# Side-chain substitutions in a minibinder against thiamine-phosphate synthase

A tyrosine was the only aromatic residue at the site examined here, a largely helical surface of thiamine-phosphate synthase from Bacillales. Aliphatic, polar and charged side chains made up the rest.

Target sequence: MKKPQIDLSLYLVTEESIAIEELTKIIAESVSGGVSIVQLREKNNSSLSFYKKASALKQLLNELSIPLIINDRVDIALAVGADGIHIGQDDLPLPVVKKMVPEDMIVGVSVSTLEEALEAERNGADYIGVGSVFPTKTKQDATLMTLEDLGGICRGVSIPAVAIGGITADNISALSDSGLSGTAVVSAIMNANNPKTASESLLKIIKDFK

Starting minibinder, 74 residues: SPNREEVEEFIDMMRRIADTPKDPTVIRYLFSQIFADKDEEFRKMLLEKLAETGDDGEFLREIFELAEEEERRR

Predicted structure:
């Protein structure tokens, strides 16, 4: 069975510890502004609490026809019927994850070097998240890369690449010539006064990427 | 009380997890991930509820007990 086509243009990754009512409001506004894919990221939540939040988001995003990606937790992704899973270099190896999940589940991998990107591609990743492209508090030990390194990674693989890490309205245009399929943002939308307007502004810039 | 309802929701989660992979080793690993934050009282209530659920509950109970044995060896 062929996997569904993924629109990675504006990829929202959630902030932690937001009550589900507030989170669903932000996400709905963000989707109306052009967010095309959402990752739920919870590092310090109980399994049942994470499951309940993921279940609520899956219901909302199904109604909106937006894929839900679960960060790290394969068990939660399976339990809620998520559209995909996203893993990092310190998580289970990609070949192991692929054996645990349905063949049609989207699998994304975080990479910071060309070697990691080629390995992810070789092992069947559907997309890569490439970062950190700018300084960020979200992942404190992330290595900062140059735009030259970003471009080399994105053009070195055939699978879609999404830039992540420290992306704001002020710096996103610097990524325009990097070969990206999209960008992933957290605080630029999650902490915006108007998530819809913030999403519209970011998407407008992303649409001019090569 | 609240713990009983939570146990029932947890069993639903276990069942959904077990629906996709058929390798018991994979299922045991996934169960160990969702149980990492549960205390002995919760696990005891869970086992009691699984014993009441018939054949479906017996399968889940056996996998859960194997996952707990694996965790104790570490």
């Amino acid at each position: 069975m062929k996997k569904p086509q993924i629109d990675l243009s504006l990829y929202l990754v959630t902030e932690e510890s937001i009550a589900i009512e507030e989170l669903t409001k932000i996400i709905a506004e963000s989707v109306s502004g052009g967010v095309s894919i959402v990752q739920l990221r919870e590092k310090n939540n109980s399994s049942l609490s994470f499951y309940k939040k993921a279940s609520a988001l899956k219901q909302l995003l199904n109604e909106l026809s937006i894929p839900l990606i679960i960060n790290d937790r394969v068990d939660i992704a399976l339990a809620v019927g998520a559209d995909g899973i996203h893993i990092g270099q310190d998580d289970l190896p990609l070949p192991v994850v692929k054996k645990m999940v349905p063949e049609d589940m989207i699998v994304g991998v975080s990479v910071s070097t060309l070697e990691e990107a080629l390995e992810a591609e070789r092992n069947g990743a559907d997309y890569i998240g490439v970062g950190s492209v700018f300084p960020t508090k979200t992942k404190q030990d992330a290595t900062l890369m140059t735009l030259e390194d970003l471009g080399g990674i994105c053009r070195g693989v055939s699978i879609p690449a999404v830039a992540i890490g420290g992306i704001t309205a002020d710096n996103i245009s610097a990524l325009s010539d990097s070969g990206l399929s999209g960008t992933a943002v957290v605080s630029a939308i999650m902490n915006a006064n108007n998530p819809k307007t913030a999403s519209e502004s970011l998407l407008k810039i992303i649409k001019d990427f090569k | 009380s609240p713990n009983r309802e939570e146990v029932e929701e947890f069993i639903d989660m276990m069942r959904r997890i077990a629906d996709t992979p058929k390798d018991p080793t994979v299922i045991r690993y996934l169960f160990s991930q969702i149980f990492a934050d549960k205390d002995e009282e919760f696990r005891k209530m869970l086992l009691e509820k699984l014993a009441e659920t018939g054949d479906d509950g017996e399968f889940l109970r056996e996998i859960f007990e194997l996952a707990e044995e694996e965790e104790r060896r570490r």

Every structure and binding effect described here was computed rather than measured.

In the starting model, binder helix 1 placed Glu6 against target Leu48, Met13 against target Tyr51, and Arg16 and Ile17 against target Ala79, while its Glu9 paired with target Lys52. Helix 2 laid Val26, Tyr29, Leu30 and Ile34 along a stretch running from target Met100 to Ser47. Each variant was made from the working design, meaning the best design up to that point, and compared with it. All substitutions were in the binder.

## Helix 1 opposite target Ala79 and Lys52

With I17Q applied, predicted binding was greatly reduced. Binder Ile17 had rested against target Asp75 and Ala79, and the variant could not be placed reliably on the target. An amide is costly to bury without hydrogen-bond partners, so glutamine probably suited the alanine's methyl group less well than isoleucine had.

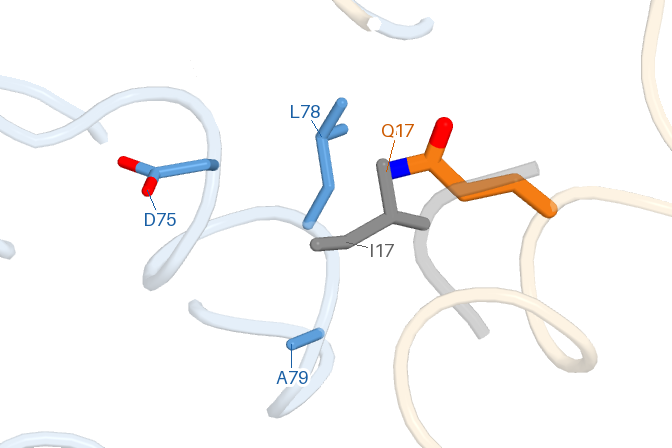
I17Q, laid onto the earlier design's pose, with the old side chain in gray, the new one in orange and target Asp75, Leu78 and Ala79 in blue. Dashes in these pictures mark polar contacts in a single prediction; only those that persist from model to model count as bonds in the text.

The pair E9V and I17H was evaluated next, and the result was a much looser predicted binder. Valine could not reproduce the salt bridge to target Lys52, and histidine put a polar ring where isoleucine had met target Asp75 and Ala79. No dependable binding mode emerged, and either substitution could have been responsible.

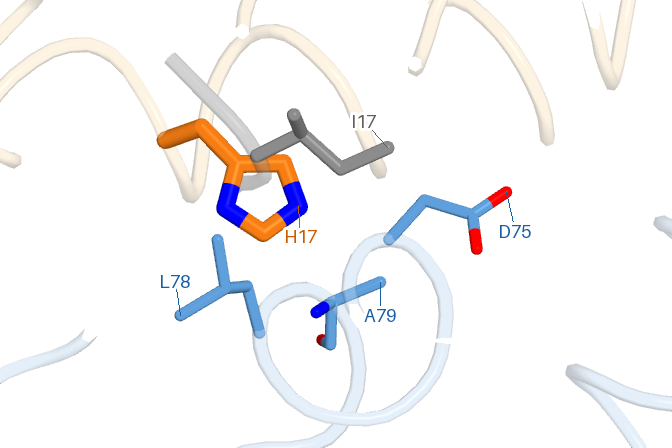
I17H, laid onto the earlier design's pose, with target Asp75, Leu78 and Ala79.

Against the working design, the E9G variant lost heavily on predicted affinity. Its position on the target became uncertain. Glycine removed the carboxylate that had paired with target Lys52, and it also favors helices poorly, so the loss may have reflected both a missing charge and a less stable helix 1.

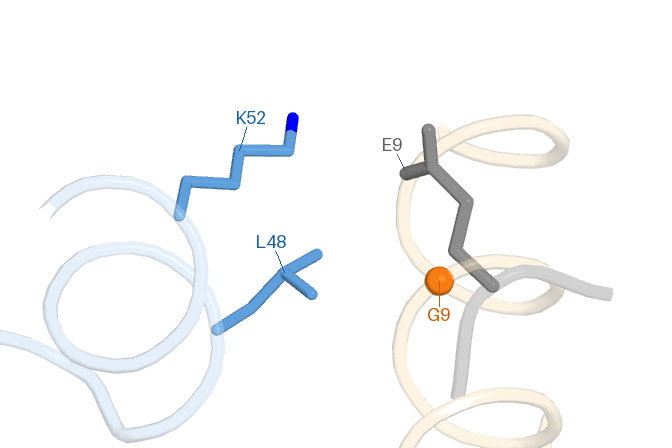
E9G with target Leu48 and Lys52.

## The flanks at target Met100 and Leu48

For V26Y, the prediction was a regression from the working design. Binder Val26 had touched target Met100 from helix 2, whereas the tyrosine variant had no well-defined placement. A large phenolic ring may have been hard to accommodate where a compact aliphatic group had fitted.

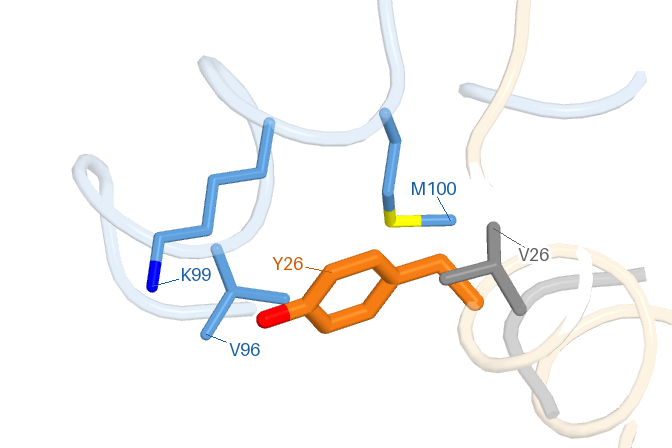
V26Y with target Val96, Lys99 and Met100.

With the starting sequence still the baseline, F10Y raised predicted affinity substantially. Phe10, on binder helix 1, had made no persistent target contact. Tyr10 lay against target Ser47 and Leu48 and formed a hydrogen bond to the Leu48 backbone. Because the two side chains differ only by a hydroxyl, that bond plausibly anchored the ring against the target. This variant became the working design.

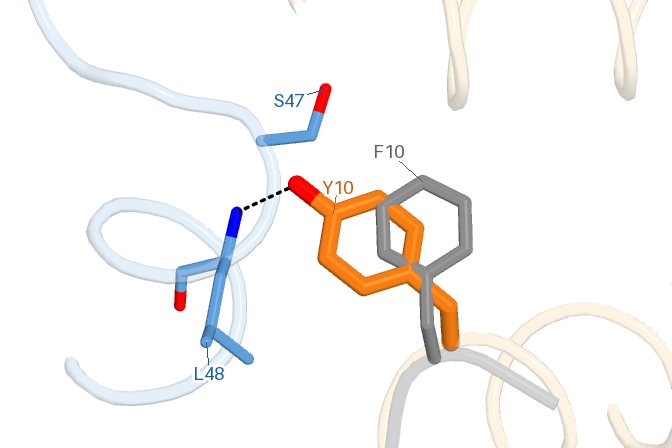
F10Y with target Ser47 and Leu48.

## Target Tyr51 and the charged residues of the site

When E9D and M13W were applied together, modelled binding fell sharply. In the working design, binder Glu9 had contacted target Leu48 as well as Lys52, and binder Met13 had sat among target Leu48, Tyr51 and Ala79. The variant gave no trustworthy complex. Aspartate's shorter reach and tryptophan's rigid bulk were both possible causes.

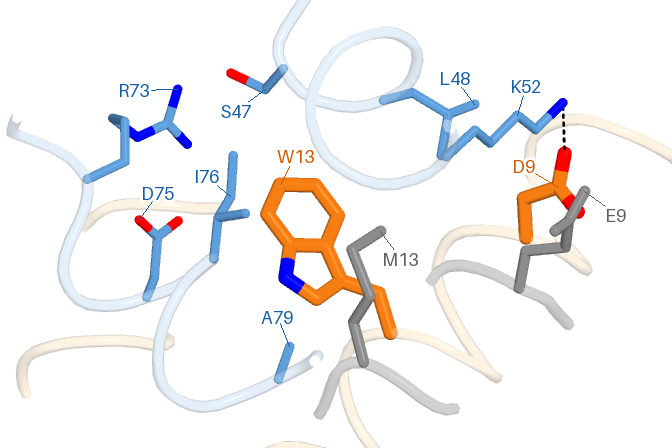
M13W and E9D with target Ser47, Leu48, Lys52, Arg73, Asp75, Ile76 and Ala79.

Evaluation of N3L with Q33R gave a binder predicted to be tighter than the working design. Binder position 3 made no lasting target contact before or after. On helix 2, Arg33 kept the contact that glutamine had made with target Asp75 and added a salt bridge to target Asp72, although it also approached the like charge of target Arg73. Elsewhere, binder Asp37 gained a hydrogen bond to target Ser47, and binder Asp12 lost one to target Tyr51. The new ion pair was a plausible source of the gain, but neither substitution was tested alone. Both were carried forward with F10Y.

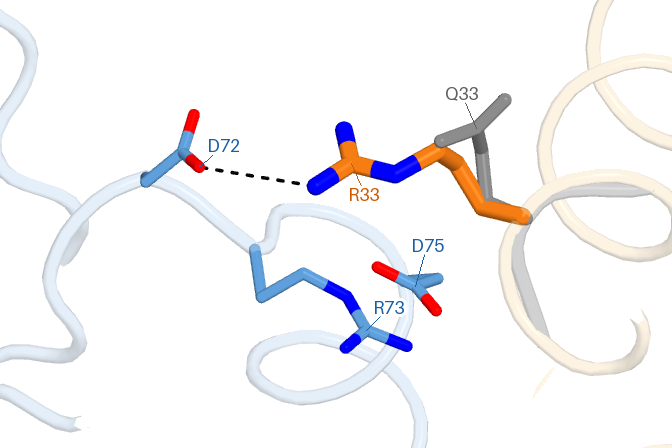
Q33R with target Asp72, Arg73 and Asp75.

Against this new working design, the variant carrying E9D and D39E lost by a wide margin on computed affinity. Binder Asp9 still touched target Leu48 and paired with target Lys52, loop position 39 still had no stable target contact, and binder Asp12 regained its hydrogen bond to target Tyr51. The contacts therefore did not explain the loss, and retaining the salt bridge did not guarantee a favorable prediction.

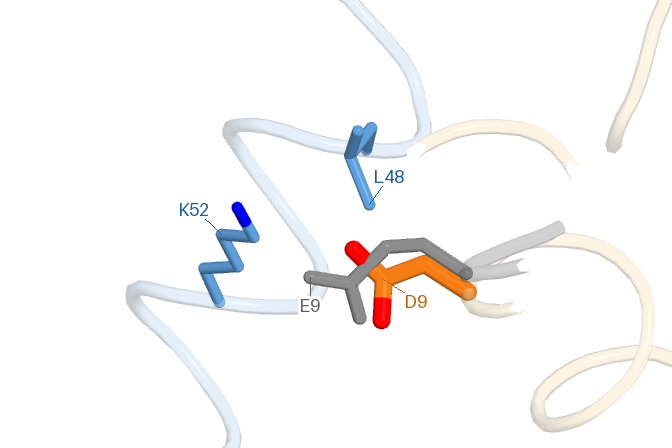
E9D with target Leu48 and Lys52.

For V26I combined with I34T, the prediction was essentially no change in binding. Binder Ile26 met target Met100 as valine had. Binder Thr34 kept the backbone hydrogen bond to target Ser47 and replaced isoleucine's packing against target Asp75 with side-chain and backbone hydrogen bonds to it. Meanwhile, binder Leu30 lost contact with target Leu78, and binder Asp37 lost its bond to target Ser47. Gains and losses may have cancelled, and neither substitution was retained.

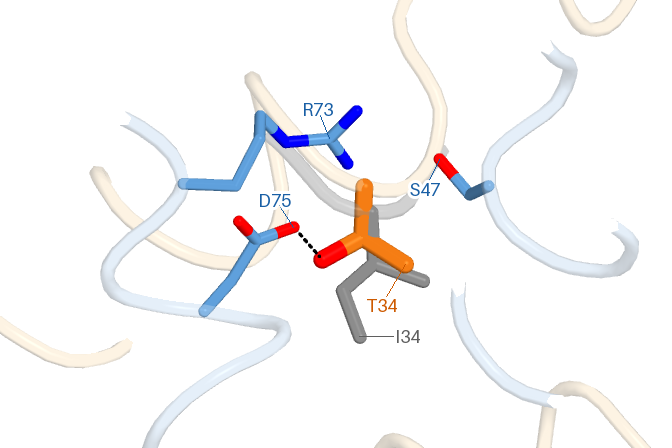
I34T with target Ser47, Arg73 and Asp75.

Relative to the working design, E9M lowered predicted affinity severely. Binder Met9 lay against target Tyr51, giving up glutamate's contacts with target Leu48 and Lys52. Binder Arg16 moved its hydrogen bond from target Tyr51 to the Ala79 backbone, binder Met13 left target Leu48, and target Leu78 met binder Ile17 instead of Leu30. This rearrangement suggested that the glutamate helped to position the binder in a way that a neutral chain of similar length could not.

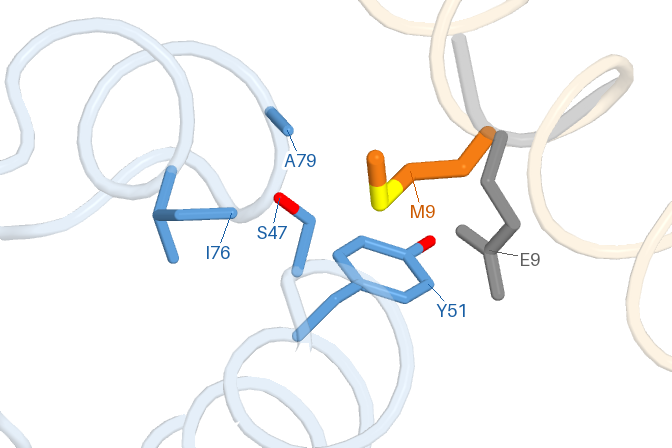
E9M, with the old binder laid onto the new pose, beside target Ser47, Tyr51, Ile76 and Ala79.

With R16M and Y29F in place, binding was expected to weaken. Binder Met16 kept arginine's contact with target Ala79 but neither touched nor hydrogen-bonded to target Tyr51. Binder Phe29 covered target Leu92 and Met100 as tyrosine had. The contact of binder Leu30 with target Leu78 and the bond from binder Asp37 to target Ser47 also disappeared. The contacts pointed more toward position 16, although the paired change could not establish this.

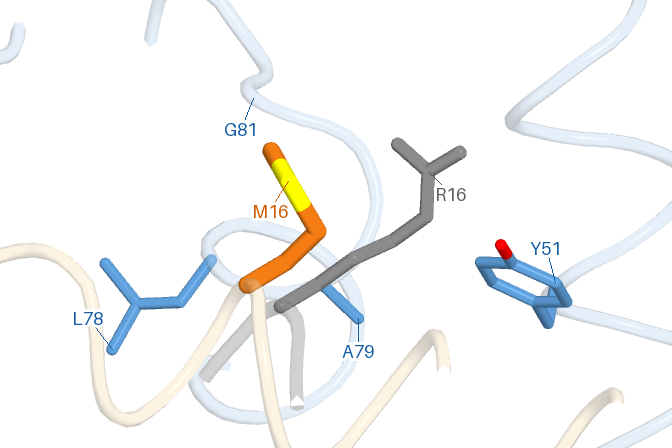
R16M with target Tyr51, Leu78, Ala79 and Gly81.

## The surface around target Ser47, Leu48 and Asp75

The combination of E6D and A18H yielded a far looser binder in the prediction. Binder Asp6 still lay against target Leu48, position 18 had no consistent target contact as either residue, and binder Arg33 now touched target Arg73. These small differences did not account for so large a loss. Aspartate's low helix propensity was one possible contributor.

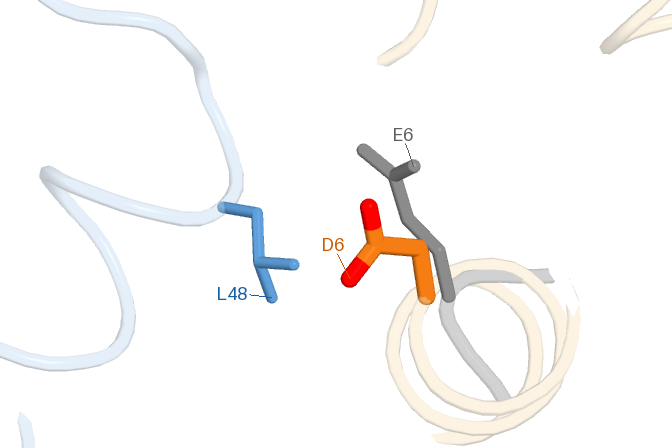
E6D with target Leu48.

Compared with the working design, the variant bearing E9I and I34H fell far behind on predicted affinity. Its bound arrangement could not be assigned with confidence. Isoleucine at position 9 offered target Lys52 no countercharge, and histidine at position 34 replaced the aliphatic group that had rested on target Asp75. Their separate effects were unresolved, though other single replacements of binder Glu9 had already been very costly.

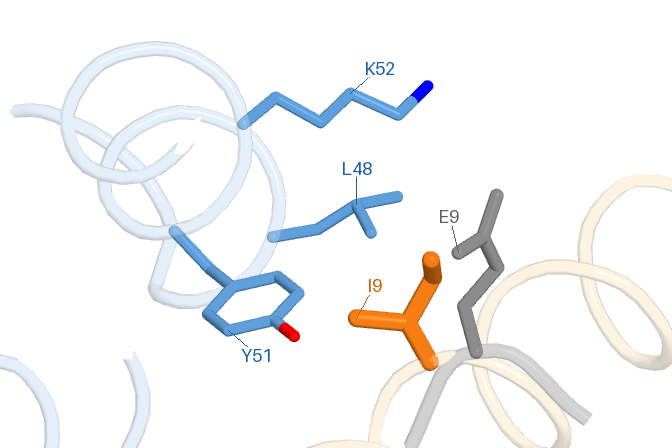
E9I with target Leu48, Tyr51 and Lys52.

For Y10Q together with M13F, computed binding showed a large regression. No reliable complex was obtained. Glutamine removed the phenol that had engaged target Ser47 and Leu48, while phenylalanine put a stiff ring where methionine had fitted among target Leu48, Tyr51 and Ala79. Both aromatic replacements of binder Met13 had thus fared poorly, but each came with a second substitution.

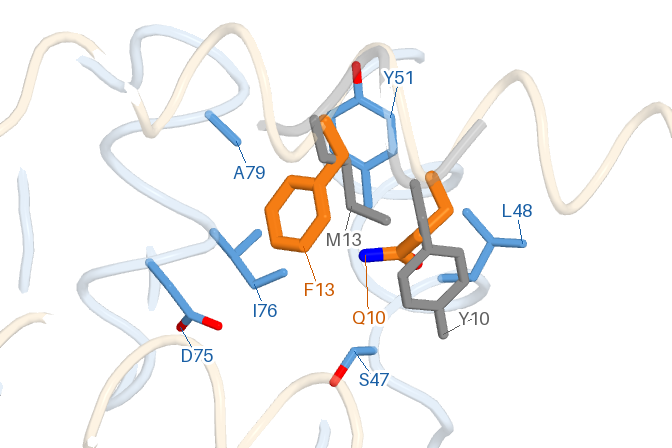
M13F and Y10Q with target Ser47, Leu48, Tyr51, Asp75, Ile76 and Ala79.

With the working design as the baseline, I34T alone lowered predicted affinity greatly. Binder Thr34 kept the backbone bond to target Ser47 and exchanged packing against target Asp75 for a hydrogen bond. Binder Leu30, Arg33 and Asp37 lost their packing against target Leu78, Asp75 and Ser46, respectively, and the added bond apparently did not repay the looser fit. Since the same substitution had been neutral alongside V26I, the larger aliphatic residue at position 26 may have compensated there.

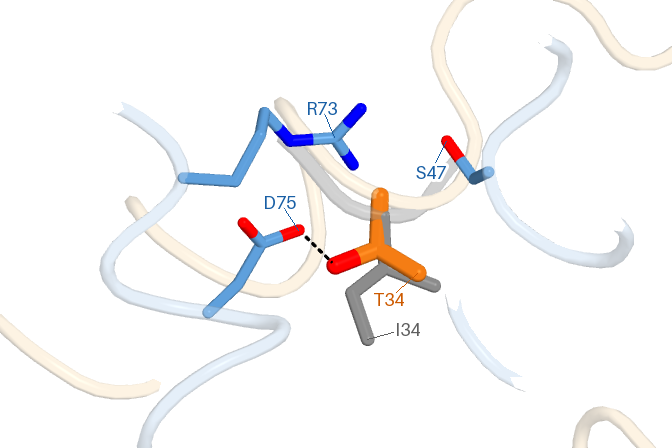
I34T beside target Ser47, Arg73 and Asp75.

When E9N and R16M were evaluated jointly, the resulting binder was predicted to be much looser. The model did not settle on a credible placement. Asparagine lacked the charge that had paired with target Lys52, and methionine lacked the guanidinium group available to target Tyr51, so helix 1 had probably lost polar attachments at both positions.

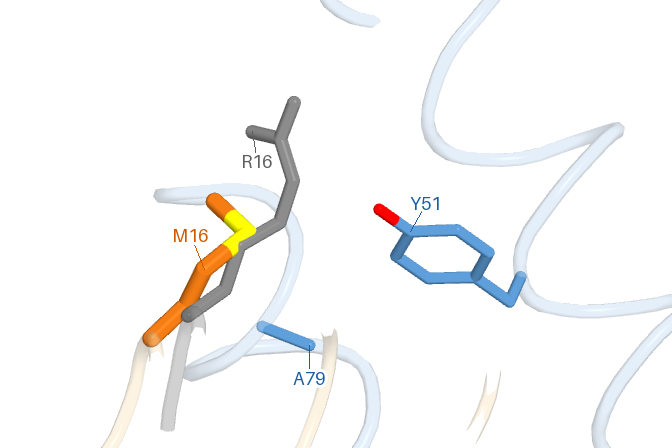
R16M with target Tyr51 and Ala79.

Against the working design, the variant with Y29F and L30G lost heavily on modelled affinity. Its orientation on the target was undetermined. Binder Leu30 had covered target Val74, Asp75 and Leu78, and glycine would be expected both to vacate that space and to loosen helix 2. Phenylalanine at position 29 had earlier preserved the contacts with target Leu92 and Met100, which made L30G the likelier cause without isolating it.

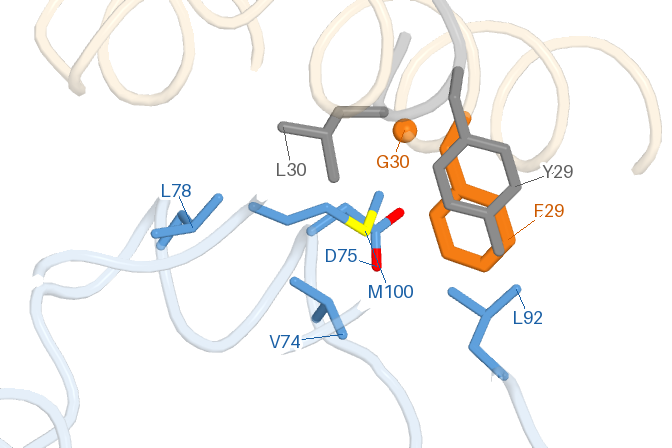
Y29F and L30G with target Val74, Asp75, Leu78, Leu92 and Met100.

## The interface as a whole

The best design overall carried N3L, F10Y and Q33R, and was predicted to bind far better than the starting minibinder, with a confidently modelled interface.

Final sequence: SPLREEVEEYIDMMRRIADTPKDPTVIRYLFSRIFADKDEEFRKMLLEKLAETGDDGEFLREIFELAEEEERRR

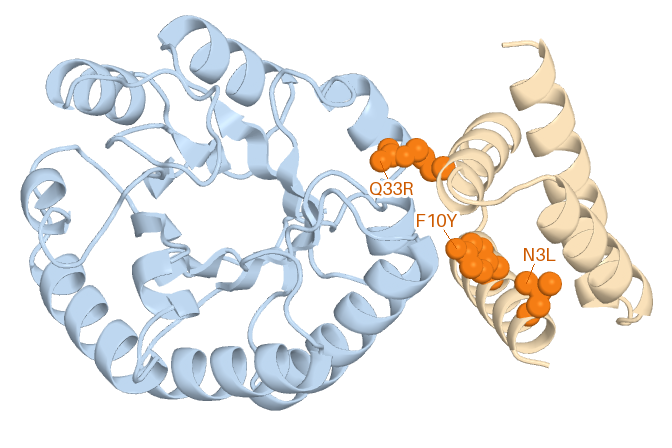
The final complex, with the target in pale blue, the binder in pale orange and the side chains that differ from the start as orange spheres.

On binder helix 1, the predictions favored glutamate at position 9 to pair with target Lys52, tyrosine at 10 to reach the backbone of target Leu48, and nonpolar isoleucine at 17 against target Ala79. Single substitutions supported each of these choices. Paired substitutions gave weaker support to flexible methionine at 13 and hydrogen-bonding arginine at 16, both beside target Tyr51.

On binder helix 2, they favored a compact aliphatic residue at 26 against target Met100 and isoleucine at 34 against target Asp75. Leucine at 30, over target Val74 and Leu78, and arginine at 33, facing target Asp72, were supported only by paired changes. Position 29 remained aromatic throughout, so the need for its ring was untested.

The predictions argued most consistently against replacing binder Glu9, since every variant that did so fared much worse, including the paired variants with aspartate. They also disfavored polar residues at 17, tyrosine at 26 and threonine at 34 on its own, and, less certainly, aromatic rings at 13 and glycine at 30. Overall, they favored keeping the existing nonpolar packing intact and adding polar contacts beside it.